Mutating a minibinder against a DUF86 protein

An arginine stood out on the target, a DUF86 domain-containing protein from Burkholderiaceae, because the starting minibinder engaged both its backbone and its charged side chain. All structures described here were modelled, and all binding outcomes were predicted from them rather than measured.

Target sequence: MDDDVRYLLDMKSRIARIREYTRDGRRALFGSDLLQDAVVRNIELIGYTWTCLSPDYRLRLPDFPWRLIGTRAEYLKHTHDPERLRKLIWLAVRRSVPQLERAIRQQFPELDDDPAQNPAPTAARAGSRPASKRGARAAERAVPAEEQE

Starting binder: SESPKAVLQSVIRWQNAGGTEGMTREEAIAKLEEVLARLRAAQAEEPDELIEDVIEGDEMELDLLRR

The binder's first helix lay against the target from Asp63 to Leu68, a stretch including that arginine, Arg67. Its third helix reached target Pro65, Arg67, Arg72, Glu74 and Tyr75. Each trial altered the best design so far, called the reference, and was compared with it. Mutations were carried forward only where stated.

The first trial changed binder asparagine 16 to glutamate. The asparagine, in the first helix, hydrogen-bonded to the backbone of target Phe64 and Arg67. The mutation greatly weakened predicted affinity, and the variant could not be placed reliably. Glutamate is longer, charged and unable to donate side-chain hydrogen bonds, any of which might have spoiled the fit.

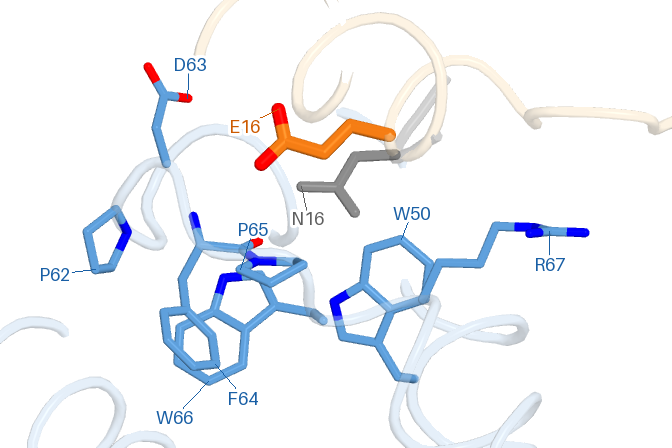
Asparagine 16 (gray) to glutamate (orange), overlaid on the reference pose, with target residues including Phe64 and Arg67 in blue. In every panel, a dashed line is a polar contact in that particular model; a bond that most other predictions lack is treated as absent in the text.

The second trial changed the same backbone-binding asparagine 16 to glutamine. The complex was predicted to bind far less tightly than the reference, and no dependable arrangement emerged. Glutamine keeps the amide and adds one methylene, so the site probably demanded a particular reach.

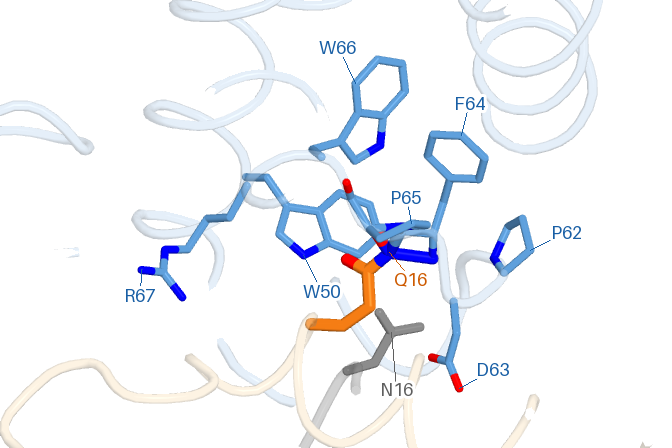
Asparagine 16 to glutamine, near target Trp50, Phe64 and Arg67.

The third trial combined asparagine 16 to histidine with leucine 64 to tyrosine. The leucine, in the binder's third helix, rested against target Glu74 and Tyr75. Against the reference, the variant ranked far lower for predicted binding. Its placement was uncertain; either ring might have fitted poorly, and their effects could not be separated.

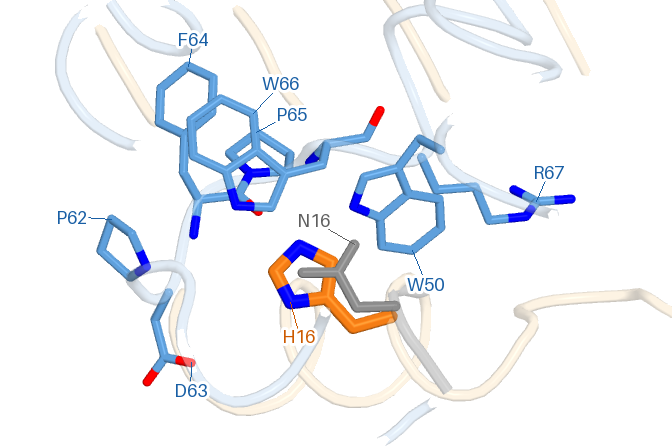
Asparagine 16 to histidine, overlaid on the reference pose near target Phe64 and Arg67.

The fourth trial changed glycine 18 to glutamine in a binder loop, where the glycine backbone hydrogen-bonded to target Arg67. The prediction was a probable impairment. The binder shifted, and Gln18 found no lasting partner. The loop may have needed a backbone shape that glycine adopts more easily.

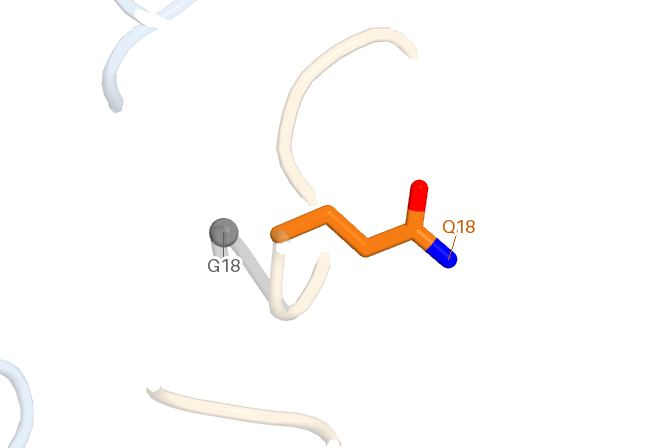
Glycine 18 to glutamine, with the reference overlaid on the new pose and no target residue close enough to draw.

The fifth trial changed methionine 60 to glycine in the third helix, where the methionine lay against target Arg72 and Tyr75. The computed verdict was a large loss, with no trustworthy placement. Removing the side chain probably cost both nonpolar packing and helix stability.

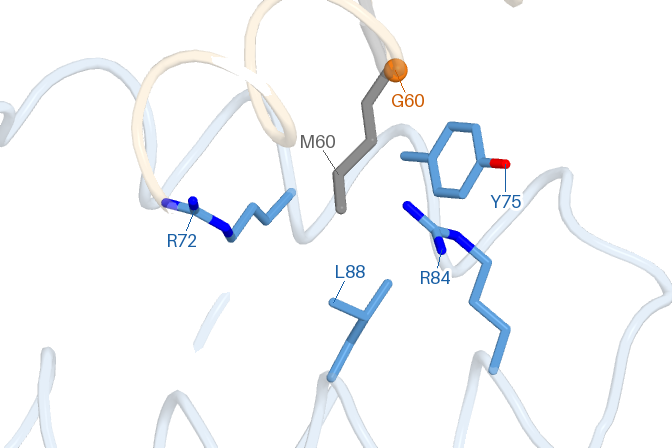
Methionine 60 to glycine, overlaid on the reference pose near target Arg72 and Tyr75.

The sixth trial paired arginine 13 to asparagine, in the first helix, with glutamate 21 to aspartate, in the loop. The arginine had no consistent contact, and the glutamate only grazed target Arg67. The binder bearing both was predicted to outperform the reference and replaced it. Asp21 formed a salt bridge with target Arg67, while Asn13 brushed target Pro62. Binder Gln9 and Gln15 gained hydrogen bonds to the target's Pro62 backbone and Arg67, respectively. The shorter acid may have placed its charge better, although neither mutation was tested alone.

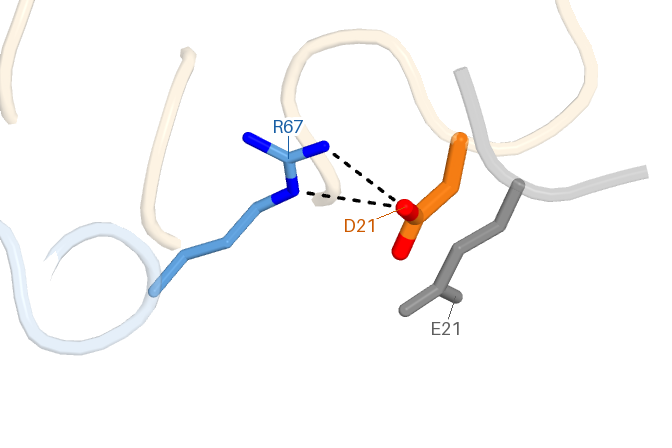
Glutamate 21 to aspartate, beside target Arg67.

The seventh trial changed isoleucine 12 to leucine and aspartate 21 to glutamate. The isoleucine, in the first helix, covered target Asp63, Phe64 and Pro65, and the aspartate paired with target Arg67. The mutations sharply reduced predicted affinity. Both new residues kept those partners, but binder Gln9 and Thr20 lost hydrogen bonds and binder Glu56 lost its salt bridge to target Arg72. Small changes of shape may have spread through the interface from either position.

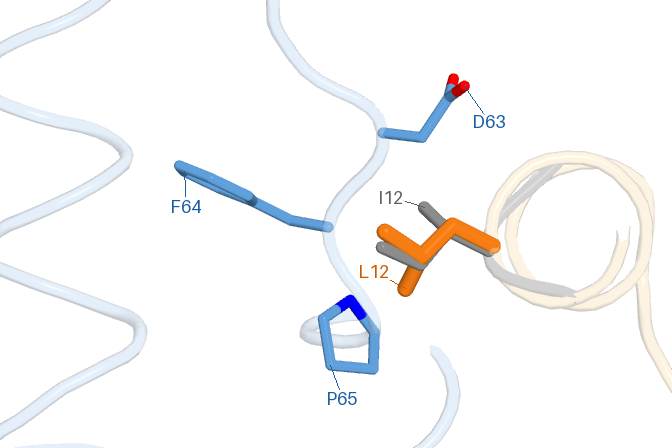
Isoleucine 12 to leucine, with the reference overlaid on the new pose near target Asp63, Phe64 and Pro65.

The eighth trial changed glycine 19 to aspartate, at a loop position that lightly touched target Arg67. The modelled complex bound far less tightly than the reference and had no reliable geometry. An acid near arginine can be attractive, but this loop perhaps depended on glycine's flexibility or small size.

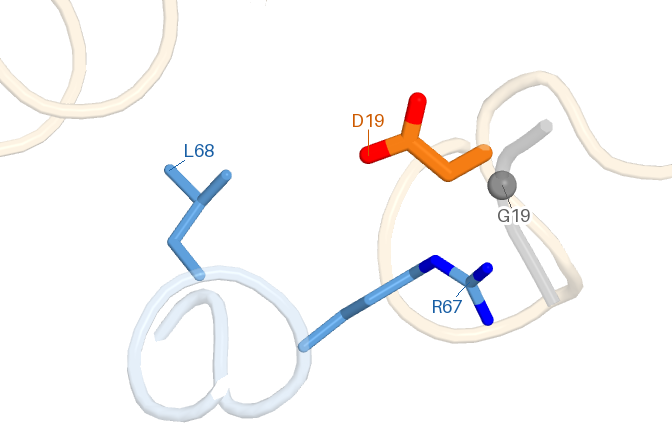
Glycine 19 to aspartate, near target Arg67 and Leu68.

The ninth trial changed glutamate 52 to proline in the third helix. The glutamate lay along target Arg95 and formed a salt bridge with it. Compared with the reference, the variant ranked much lower for predicted binding and could not be positioned with confidence. Proline removed the charge and, lacking a backbone amide hydrogen, probably disturbed the helix.

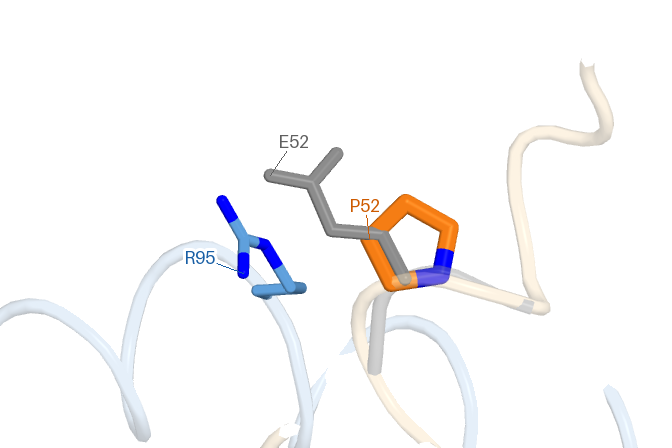
Glutamate 52 to proline, overlaid on the reference pose beside target Arg95.

The tenth trial changed glutamine 15 to proline in the first helix. The glutamine hydrogen-bonded to target Arg67 and leaned on target Leu68. The model indicated a probable impairment, and a large one, with no settled binding mode. Proline could not supply that hydrogen bond and may have distorted the helix beside binder Asn16.

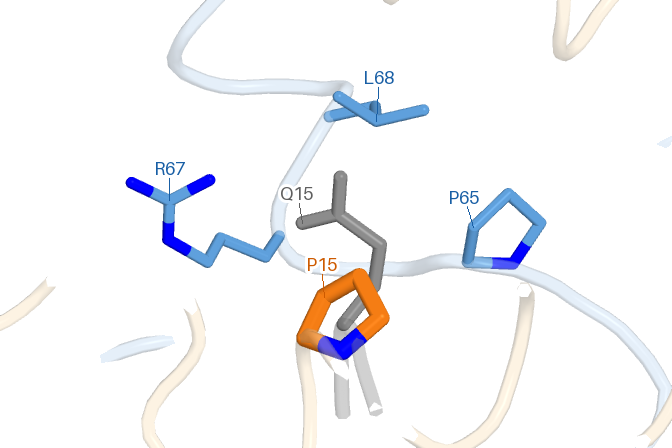
Glutamine 15 to proline, overlaid on the reference pose near target Pro65, Arg67 and Leu68.

The eleventh trial changed glycine 57 to tyrosine, where the third helix skimmed target Leu68, Thr71 and Arg72. The predicted verdict was a heavy loss. No convincing complex emerged, perhaps because the helix passed too close to the target to admit a ring.

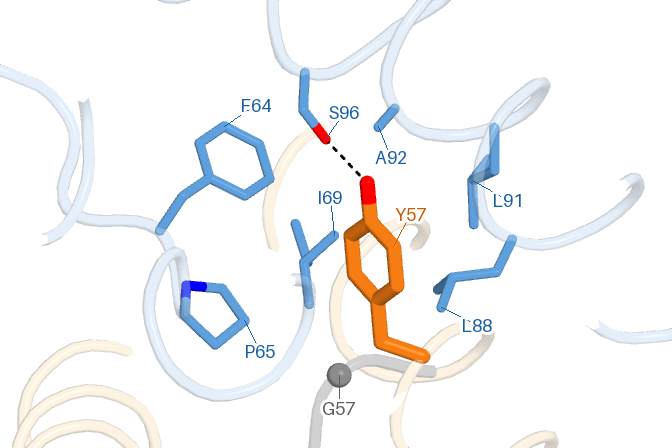
Glycine 57 to tyrosine, with target residues including Phe64, Ile69 and Leu91.

The twelfth trial changed aspartate 53 to asparagine in the third helix. The aspartate held target Arg72 through a salt bridge and a backbone hydrogen bond, lay against target Arg95 and Ser96, and hydrogen-bonded to that serine. The binder bearing Asn53 outperformed the reference in the prediction and took its place. Asn53 made only glancing contacts with those residues and target Gln99, which did not explain the gain. Better seating of the first helix may have contributed: binder Gln9 switched its hydrogen bond to target Asp63, and binder Asn16 gained contacts with target Trp66 and the Arg67 backbone.

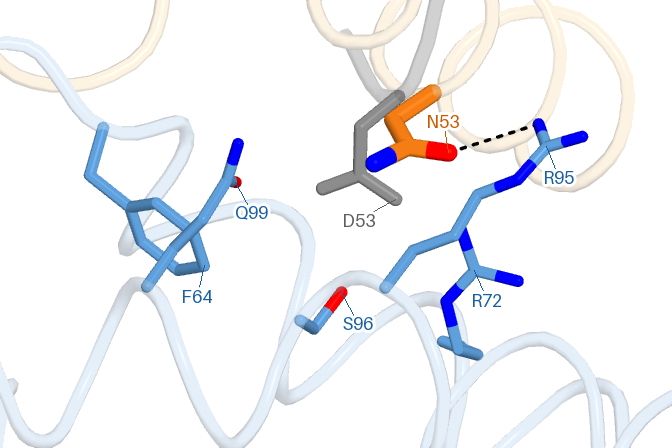
Aspartate 53 to asparagine, among target Arg72, Arg95, Ser96 and Gln99.

The thirteenth trial changed glutamine 9 to glycine in the first helix, where the glutamine rested on target Asp63 and hydrogen-bonded to it. Predicted affinity fell steeply. Gly9 scarcely reached that aspartate, and the binder moved, gaining salt bridges to target Arg94 and Arg95 while losing contacts made by its own Ile12, Gln15 and Asn16. The glutamine probably helped hold this helix in place.

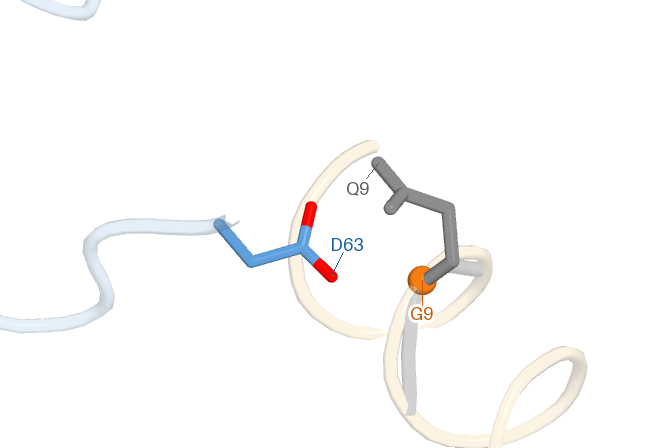
Glutamine 9 to glycine, with the reference overlaid on the new pose beside target Asp63.

The fourteenth trial changed asparagine 13 to arginine, restoring the starting residue where the asparagine just brushed target Asp63. The complex was predicted to bind more tightly, and the variant became the reference. Arg13 formed a salt bridge with that aspartate, the likely source of the gain. This suggested that Asp21 had driven the sixth trial's improvement, though the background had since changed.

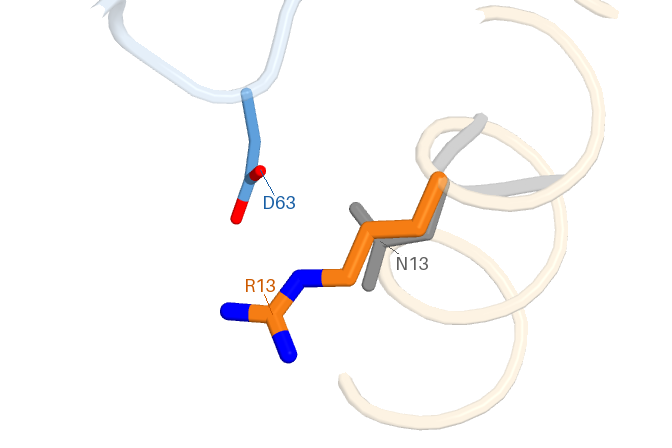
Asparagine 13 to arginine, beside target Asp63.

The fifteenth trial changed leucine 64 to tyrosine, this time alone. The leucine now nestled against target Glu74, Tyr75 and His78. Benchmarked against the reference, the variant ranked far lower for computed binding. Tyr64 had no stable contact, the binder shifted, and its Ile12 and Gln15 lost interactions with target Phe64 and Arg67. The rigid ring was probably too bulky for this patch.

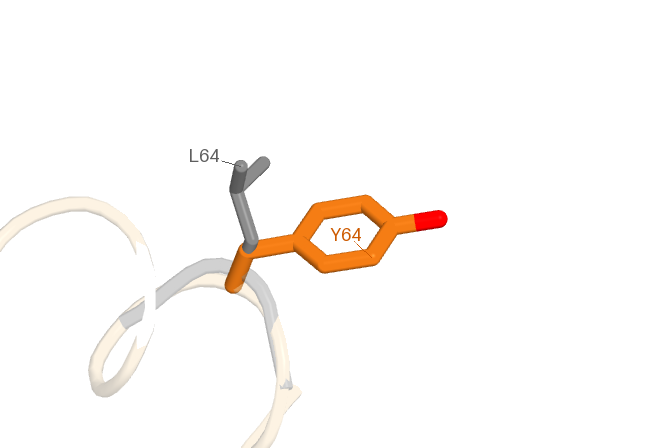
Leucine 64 to tyrosine, with the reference overlaid on the new pose and no target residue within drawing range.

The sixteenth trial changed glutamate 49 to arginine in the third helix. The glutamate lay against target Gln99 and hydrogen-bonded to it through its own backbone. The prediction pointed to a severe impairment. Arg49 found no steady partner, the binder moved, and its Arg13 and Thr20 lost their bonds to target Asp63 and Arg67. Repulsion from this arginine-rich part of the target was a plausible cause.

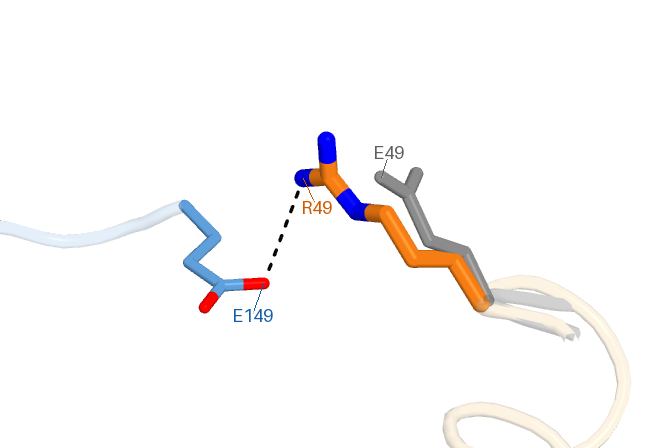
Glutamate 49 to arginine, with the reference overlaid on the new pose and target Glu149 drawn.

The seventeenth trial changed leucine 64 to methionine, again at the patch formed by target Glu74, Tyr75 and His78. The computed verdict was roughly neutral, and the reference stayed. Met64 still met target Glu74 and Tyr75 but not His78, and binder Glu61 no longer rested on target Thr71. A flexible nonpolar chain apparently fitted where tyrosine had not.

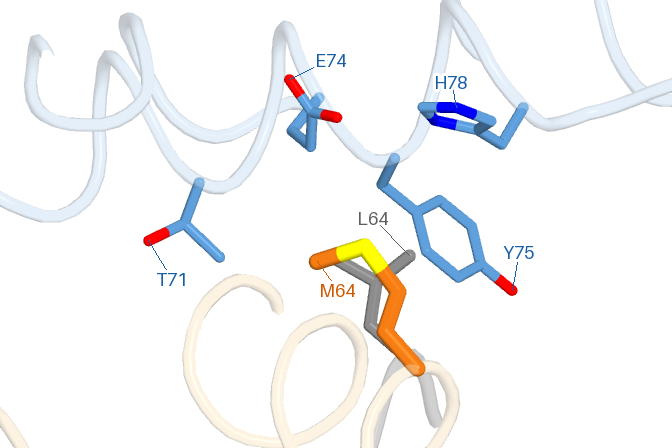
Leucine 64 to methionine, near target Thr71, Glu74, Tyr75 and His78.

The best design came from the fourteenth trial and ranked far above the start for predicted binding, with a confidently modelled interface. Its net mutations were glutamate 21 to aspartate and aspartate 53 to asparagine.

Final binder: SESPKAVLQSVIRWQNAGGTDGMTREEAIAKLEEVLARLRAAQAEEPDELIENVIEGDEMELDLLRR

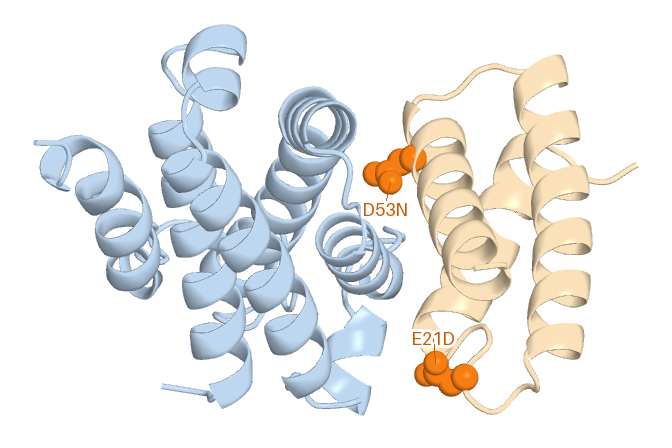
The final complex, with the target pale blue, the binder pale orange and the side chains that differ from the start as orange spheres.

Overall, the predictions favored a binder that surrounded target Arg67 with acids at positions 21 and 61 and hydrogen bonds from Gln15, Thr20 and the Gly18 backbone. In the first helix, they favored the short amide of Asn16 against the target backbone, Gln9 and Arg13 facing target Asp63, and nonpolar Ile12 on target Phe64. In the third helix, they favored Met60 and either leucine or methionine at position 64 around target Tyr75. Binder Glu52 and Glu56 supplied acids for target Arg95, but position 53 did better as a neutral amide, which hydrogen-bonded to target Arg72 and Gln99 in the final model.

The predictions disfavored longer side chains at binder position 16, prolines in the contacting helices, glycine at 9 or 60, arginine at 49 and tyrosine at 64. They also favored keeping glycine at 18, 19 and 57, where each replacement tried lowered predicted binding.